Client: The target is a BLUF domain-containing protein from Stenotrophomonas.

Target sequence: MPLRAVAYVSEATRNLPAERLQQLVADAMLFNASVDVTGVLLFDGTRFLQYIEGPEAGVSAAYTRILAAGSHSGLVELNRGRVGRRQFPHWRMHSVRVDELALGKIAISDWTGFVRSASALASGTSALDRLQSAAQSPPGPGEGRLLEQDEPVAR

Starting minibinder sequence: HEERELRRQQRRLRRVARRILRRLRDRQQRRLFRMLVEVALRHFTAEQLRELAEALERVVDDESLDSDELYRAVMAVFKRFIDASN

The predicted pose of the binder on its target:
């Protein structure tokens, strides 16, 4: 089954309460599970950056829901296309709070082809490498998880 | 004093950003560029802002660049400054 992915950055609605954000993430986790979509959501207090992956129909349905959401605007699609395998297979929606500089670094990274490489084809780490580091690393200053329930099954 | 210098360099960055925005044709490129300018305005020191503005001025002063070439050169500048600001 071919897999698709989409990545975007957007501006969060002004004055989005924390409770609304937590509910948005919880609702996204439920929807993504229903359409076999996995992914990561970063939030820096001002902007979202999201990567989702899964079957074409599931990704299309999830992205349509994202585009219609009132929680953000000004969406910039960073890339869309095929992926060879899931990058975040255990996460219906892994959500992480990051600082603005960290989100900015990921946004300007190389998203071409959704590849993971030390290539730094443009002299830097690929976007997926950086995204995985942000998702797996302990939180730094101003970083953290948005929901406790979005952790992978731990041992 | 230091606040006045910061505001001066912020204004300088905003001016060069407007020059770049006038030459970028693609809506998505303009949005991402604008986002990066806002990150710099919020997080860089006056010295970092001055150096960034100077680098962007050299890029936009090259009238031979088309919109895509300008975008790539601008993003290369931002990547250098944002990566260096760990």
């Amino acid at each position: 089954m071919p897999l698709r992915a989409v990545a975007y950055v957007s501006e969060a609605t002004r004055n989005l309460p924390a409770e609304r954000l937590q509910q948005l993430v919880a609702d996204a986790m439920l929807f993504n599970a229903s359409v076999d979509v996995t992914g990561v959501l970063l939030f820096d207090g001002t902007r979202f950056l999201q990567y989702i992956e899964g079957p074409e129909a599931g990704v299309s349905a999830a992205y349509t829901r994202i585009l219609a959401a009132g929680s953000h605007s000004g969406l910039v699609e960073l890339n869309r296309g095929r992926v060879g395998r899931r990058q975040f297979p255990h996460w219906r929606m892994h959500s992480v709070r990051v600082d603005e500089l960290a989100l900015g670094k990921i946004a300007i990274s190389d998203w071409t082809g959704f590849v993971r490489s030390a290539s730094a084809l443009a002299s830097g780490t690929s976007a997926l490498d950086r995204l995985q580091s942000a998702a797996q690393s302990p939180p730094g200053p101003g970083e953290g998880r948005l929901l406790e329930q979005d952790e992978p099954v731990a041992r | 004093h230091e606040e006045r210098e910061l505001r001066r360099q912020q204004r300088r960055l905003r001016r060069v950003a407007r020059r770049i925005l006038r030459r970028l044709r693609d809506r998505q490129q303009r949005r991402l560029f604008r986002m990066l300018v806002e990150v710099a305005l919020r997080h860089f020191t006056a010295e970092q802002l001055r150096e960034l503005a100077e680098a962007l001025e050299r890029v936009v002063d090259d009238e031979s660049l088309d919109s895509d070439e300008l975008y790539r050169a601008v993003m290369a500048v931002f990547k250098r400054f944002i990566d260096a600001s760990n």

Consultant: All structures and outcomes here are computed predictions, not measurements.

Client: The first step is L36Y, in the binder's second helix, where leucine rests against target I108. Before I put it on the order sheet, is it predicted to hurt binding?

Consultant: Yes, predicted binding suffers badly. Tyrosine still meets I108 and adds a hydrogen bond to its backbone, so the contacts alone don't explain the loss. Perhaps the site suits a large polar ring poorly. L36 stays.

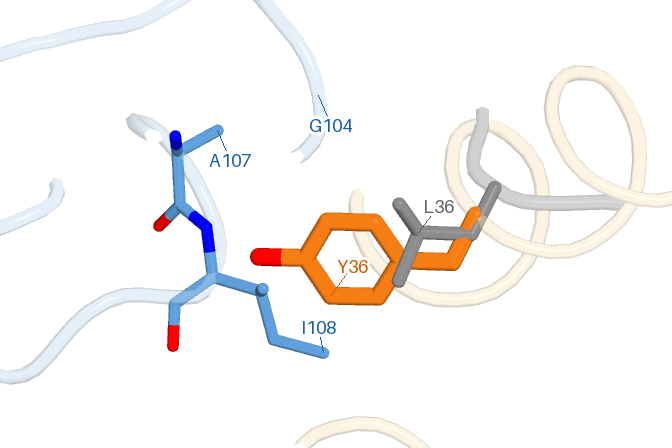
L36Y beside target G104, A107 and I108, with the old side chain gray, the new one orange and target residues blue. Each close-up shows one of several predicted models, with close polar atoms joined by dashes; the text follows the consensus of the predictions, so the two can differ.

Client: On the same helix, M35 lies against target V9 and R47. Is M35E expected to keep, gain or lose binding?

Consultant: Likely to lose a great deal, so M35 stays. The binder cannot be placed reliably on the target. Glutamate might look like a partner for R47, but burying a charge beside the nonpolar V9 is probably costly.

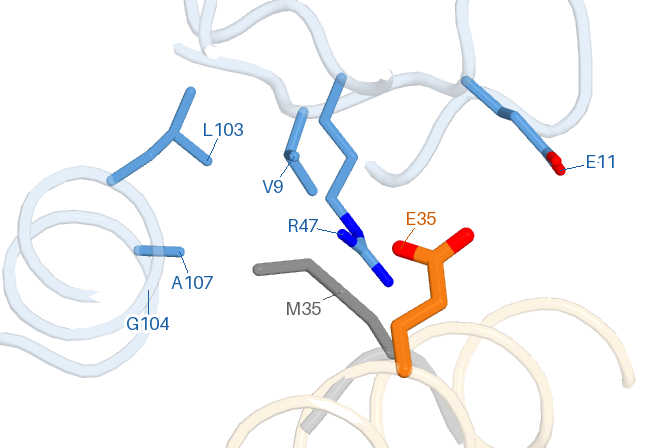
M35E with target V9, E11, R47, L103, G104 and A107.

Client: Binder L32, also in helix 2, only grazes target V9, V76, L78 and A107. Classify L32F by predicted affinity: enhancing, reducing or neutral.

Consultant: Affinity-enhancing in the prediction. Phenylalanine settles against those residues and reaches target I108 too. The larger ring seems to fill a hydrophobic pocket between the target's strands and helix that leucine leaves partly empty. The L32F design becomes the running best.

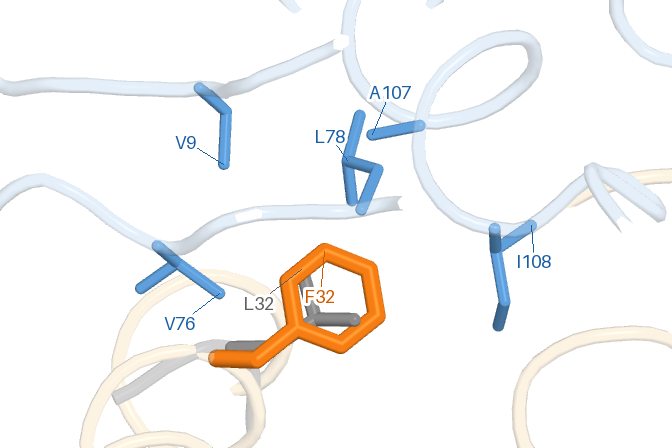
L32F among target V9, V76, L78, A107 and I108.

Client: M35F puts a ring in place of the binder methionine touching target V9 and R47. Before I order it, should I expect weaker binding?

Consultant: Yes, modelled binding suffers. The ring keeps R47 but trades V9 for target L103 and G104, while binder R31 loses its hydrogen bond to the backbone of target L75. A rigid ring probably cannot follow methionine's path to V9. The edit is dropped.

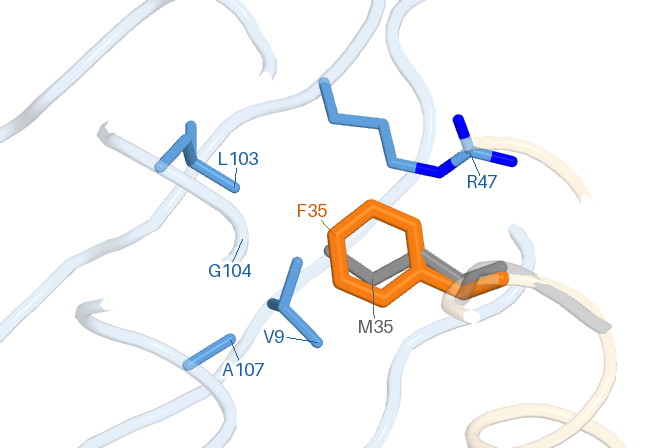
M35F with target V9, R47, L103, G104 and A107.

Client: E2, in the binder's first helix, has no lasting contact with the target. Would E2R be expected to keep, gain or lose binding?

Consultant: Likely to keep it. Arginine finds no steady partner either, which probably explains why reversing the charge matters so little. Elsewhere, binder K79 comes to rest on target I108, without evident benefit. The running best keeps E2.

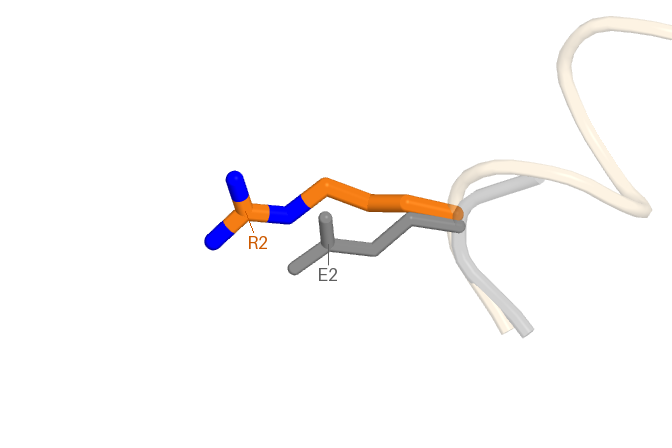
E2R, with no target residue near enough to be drawn.

Client: In the running best, Q28 of helix 2 touches target V76 and hydrogen-bonds to the backbone of target L75. How would you classify Q28Y?

Consultant: Predicted to reduce affinity. Tyrosine only brushes L75 and V76, and the hydrogen bond is gone, although binder K79 again gains contact with target I108. Glutamine's slim amide seems better suited to this stretch of backbone, and Q28 stays.

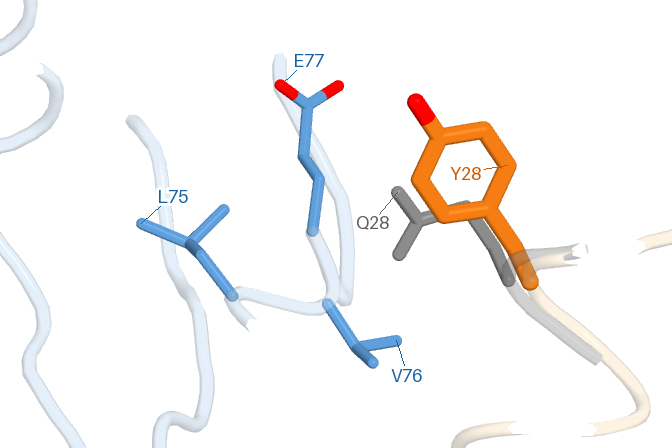
Q28Y near target L75, V76 and E77.

Client: L36H replaces the binder leucine that sits on target I108. Before it goes on the order sheet, does it hurt predicted binding?

Consultant: Yes, severely, and no dependable arrangement of the complex emerges. Taken with the tyrosine result, this suggests that I108 favors an aliphatic neighbor here over a polar ring. L36 is retained.

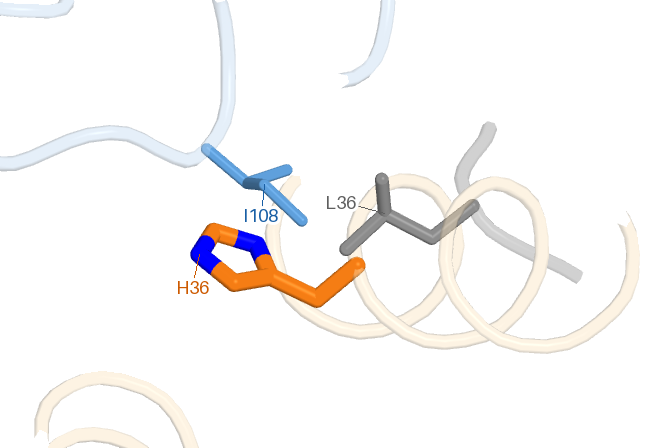
L36H beside target I108.

Client: Binder R31, in helix 2, lies along target G74 and V76 and hydrogen-bonds to the target's L75 backbone. Is R31M likely to keep, gain or lose binding?

Consultant: Likely to keep it. Methionine gives up the hydrogen bond but still covers G74 and V76, and binder R42 gains packing against target E100. The nonpolar stem of arginine may therefore matter more here than its charged tip. With no clear gain, R31 stays.

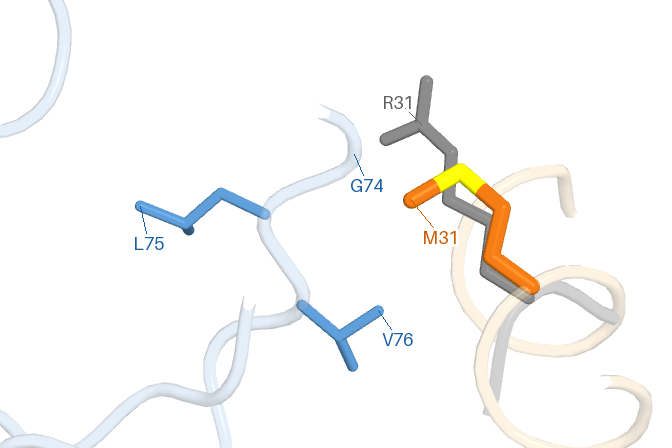
R31M with target G74, L75 and V76.

Client: Binder F32 nestles among target V9, V76, L78, A107 and I108. Classify the expected effect of F32V on affinity.

Consultant: Strongly affinity-reducing, as modelled. Valine reaches only V76, and binder M35 loses target V9, though binder R42 gains packing on target E100. Being hydrophobic is apparently not enough without the size to span the pocket. The running best keeps F32.

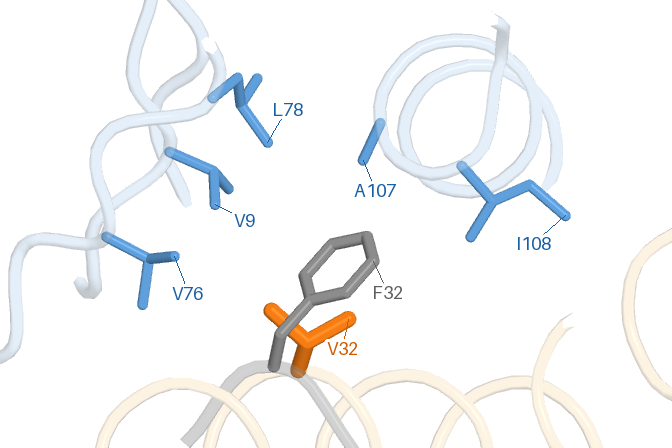
F32V among target V9, V76, L78, A107 and I108.

Client: The next step is K79W, in the binder's fourth helix, where lysine just skims target I108 and D110. Before I order it, is binding expected to suffer?

Consultant: Yes, predicted binding falls sharply. Tryptophan lies against target I108 and R130, so lack of contact is not the explanation. Its bulk, or the loss of lysine's charge near D110, may be responsible. K79 stays.

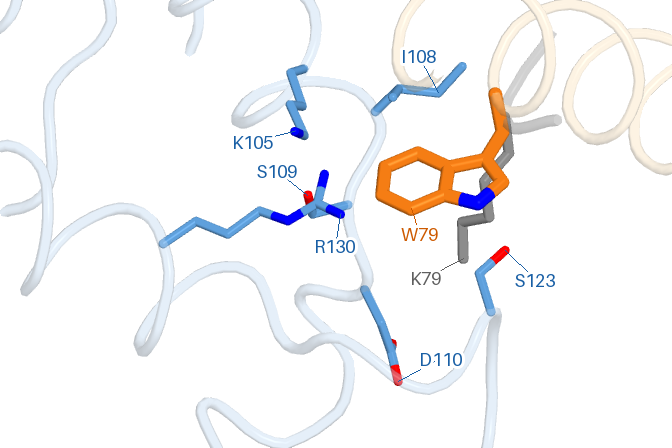
K79W with target K105, I108, S109, D110, S123 and R130.

Client: K79E reverses the charge of that same lysine at the edge of target I108 and D110. Should I expect it to keep, gain or lose binding?

Consultant: Likely to lose binding, though less than with tryptophan. Glutamate keeps only a faint contact with I108. The acidic D110 may repel it, and both edits at this position are consistent with a useful positive charge. Lysine remains.

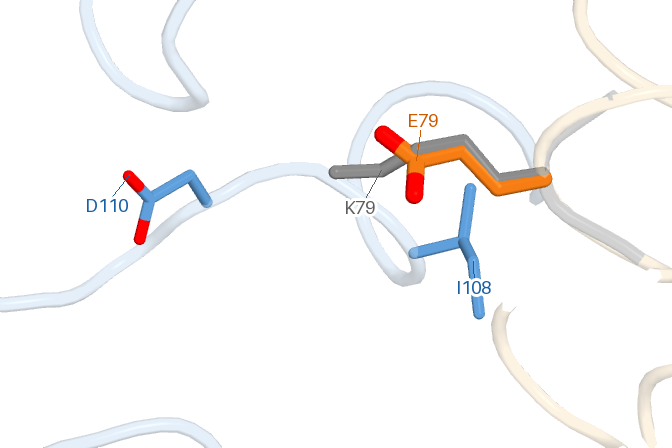
K79E near target I108 and D110.

Client: Back in helix 2, M35L changes the binder residue resting on target V9 and R47. Which class does it fall into?

Consultant: Affinity-reducing, by prediction. Leucine touches the same residues, so the contacts don't account for the drop. Since glutamate and phenylalanine also fare worse, I infer that the site prefers a flexible, unbranched, nonpolar chain. M35 is kept.

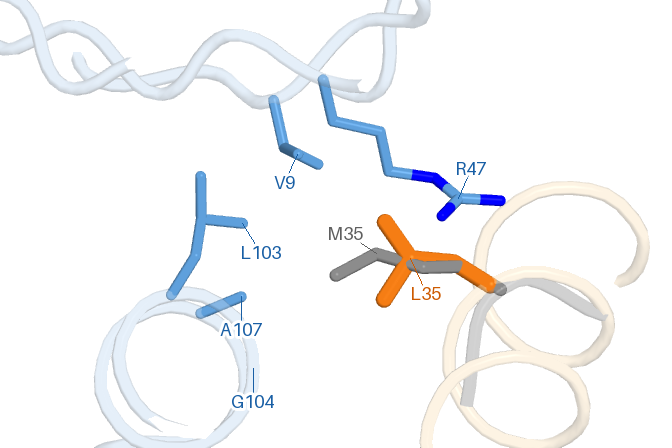
M35L with target V9, R47, L103, G104 and A107.

Client: S85, in the loop at the binder's C-terminal end, hardly reaches target L101. Before I add S85A to the order, does it hurt predicted binding?

Consultant: No, it is actually predicted to help. Alanine sits against L101, and its backbone hydrogen-bonds to target K105. Binder K79 and I82 also close in on target I108. A methyl group probably suits the leucine surface better than a hydroxyl does. S85A joins L32F in the running best.

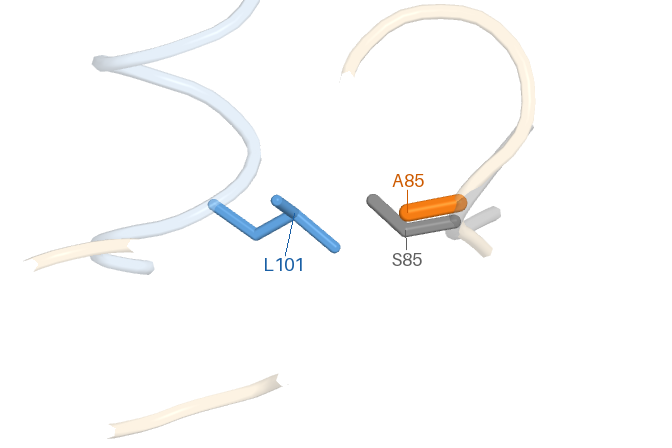
S85A beside target L101.

Client: F32Y adds a hydroxyl to the binder ring surrounded by target V9, V76, L78, A107 and I108. Is it expected to keep, gain or lose binding?

Consultant: Likely to lose it heavily. The binder's placement is too uncertain to describe new contacts. The hydroxyl would presumably have to shed water and crowd into a pocket whose side chains offer no hydrogen bond. F32 stays.

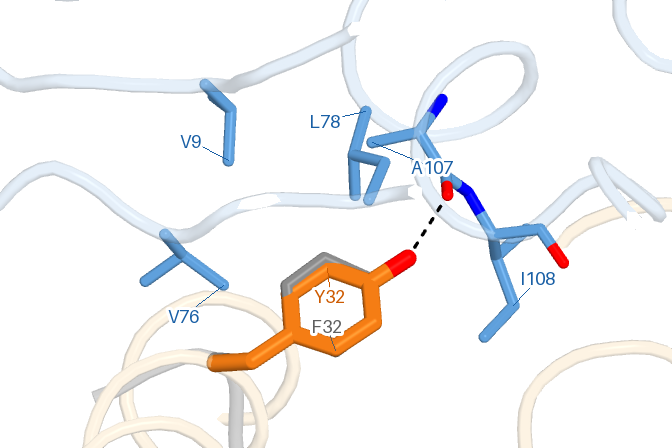
F32Y among target V9, V76, L78, A107 and I108.

Client: In the running best, F78 of helix 4 leans on target I108. Classify F78L as enhancing, reducing or neutral for predicted affinity.

Consultant: Predicted to enhance affinity. Leucine only grazes I108, and binder F32 loses its packing there as well, so the contacts leave the gain unexplained. A smaller side chain might let the binder's helices settle more comfortably, but that is conjecture. F78L is carried forward.

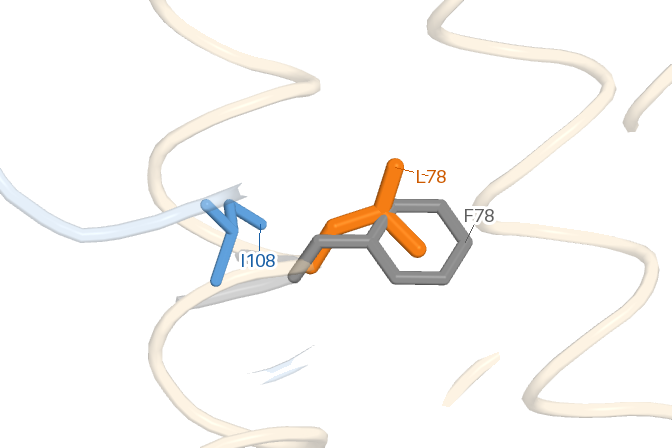
F78L beside target I108.

Client: Which design ranks best overall?

Consultant: L32F+F78L+S85A. It is predicted to bind far better than the starting design, and its interface is modelled with confidence.

Final sequence: HEERELRRQQRRLRRVARRILRRLRDRQQRRFFRMLVEVALRHFTAEQLRELAEALERVVDDESLDSDELYRAVMAVLKRFIDAAN

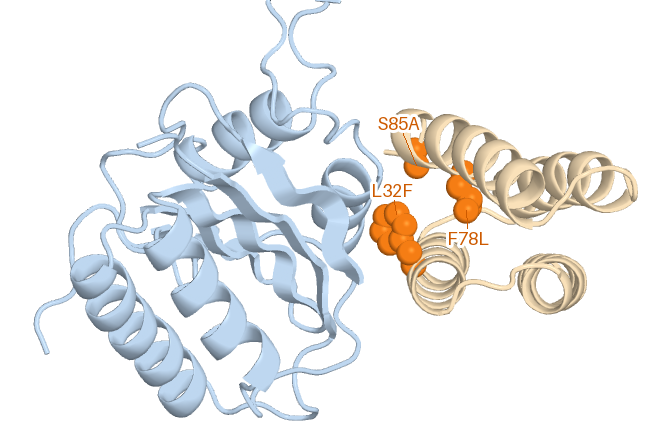
The whole final complex, with the target pale blue, the binder pale orange and the side chains of L32F+F78L+S85A as orange spheres.

Client: What does this target want from a binder?

Consultant: The predictions favor a closely fitted hydrophobic center on binder helix 2. That means phenylalanine at 32 for the target pocket of V9, V76, L78 and A107, flexible methionine at 35 across target V9 and R47, and leucine at 36 on target I108. Alongside, they favor glutamine at binder position 28 to hydrogen-bond with the target's L75 backbone, while position 31 accepts arginine or methionine. Toward the binder's C-terminus, they prefer leucine at 78, lysine at 79 and alanine at 85, the last against target L101.

Salt bridges surround this center in the model, joining binder E38, R42 and D83 to target R47, E100 and R130, respectively. Binder H43 also hydrogen-bonds to target E100, and binder V39 and I82 add nonpolar contact, but no step tests these positions.

The predictions argue against shrinking binder F32 or giving it a hydroxyl, against a negative charge, ring or branch at 35, and against polar rings at 28 or 36. At 79, they disfavor both tryptophan and glutamate. Extra contact alone is a poor guide: the favored side chains are those that appear to match each site in shape and polarity.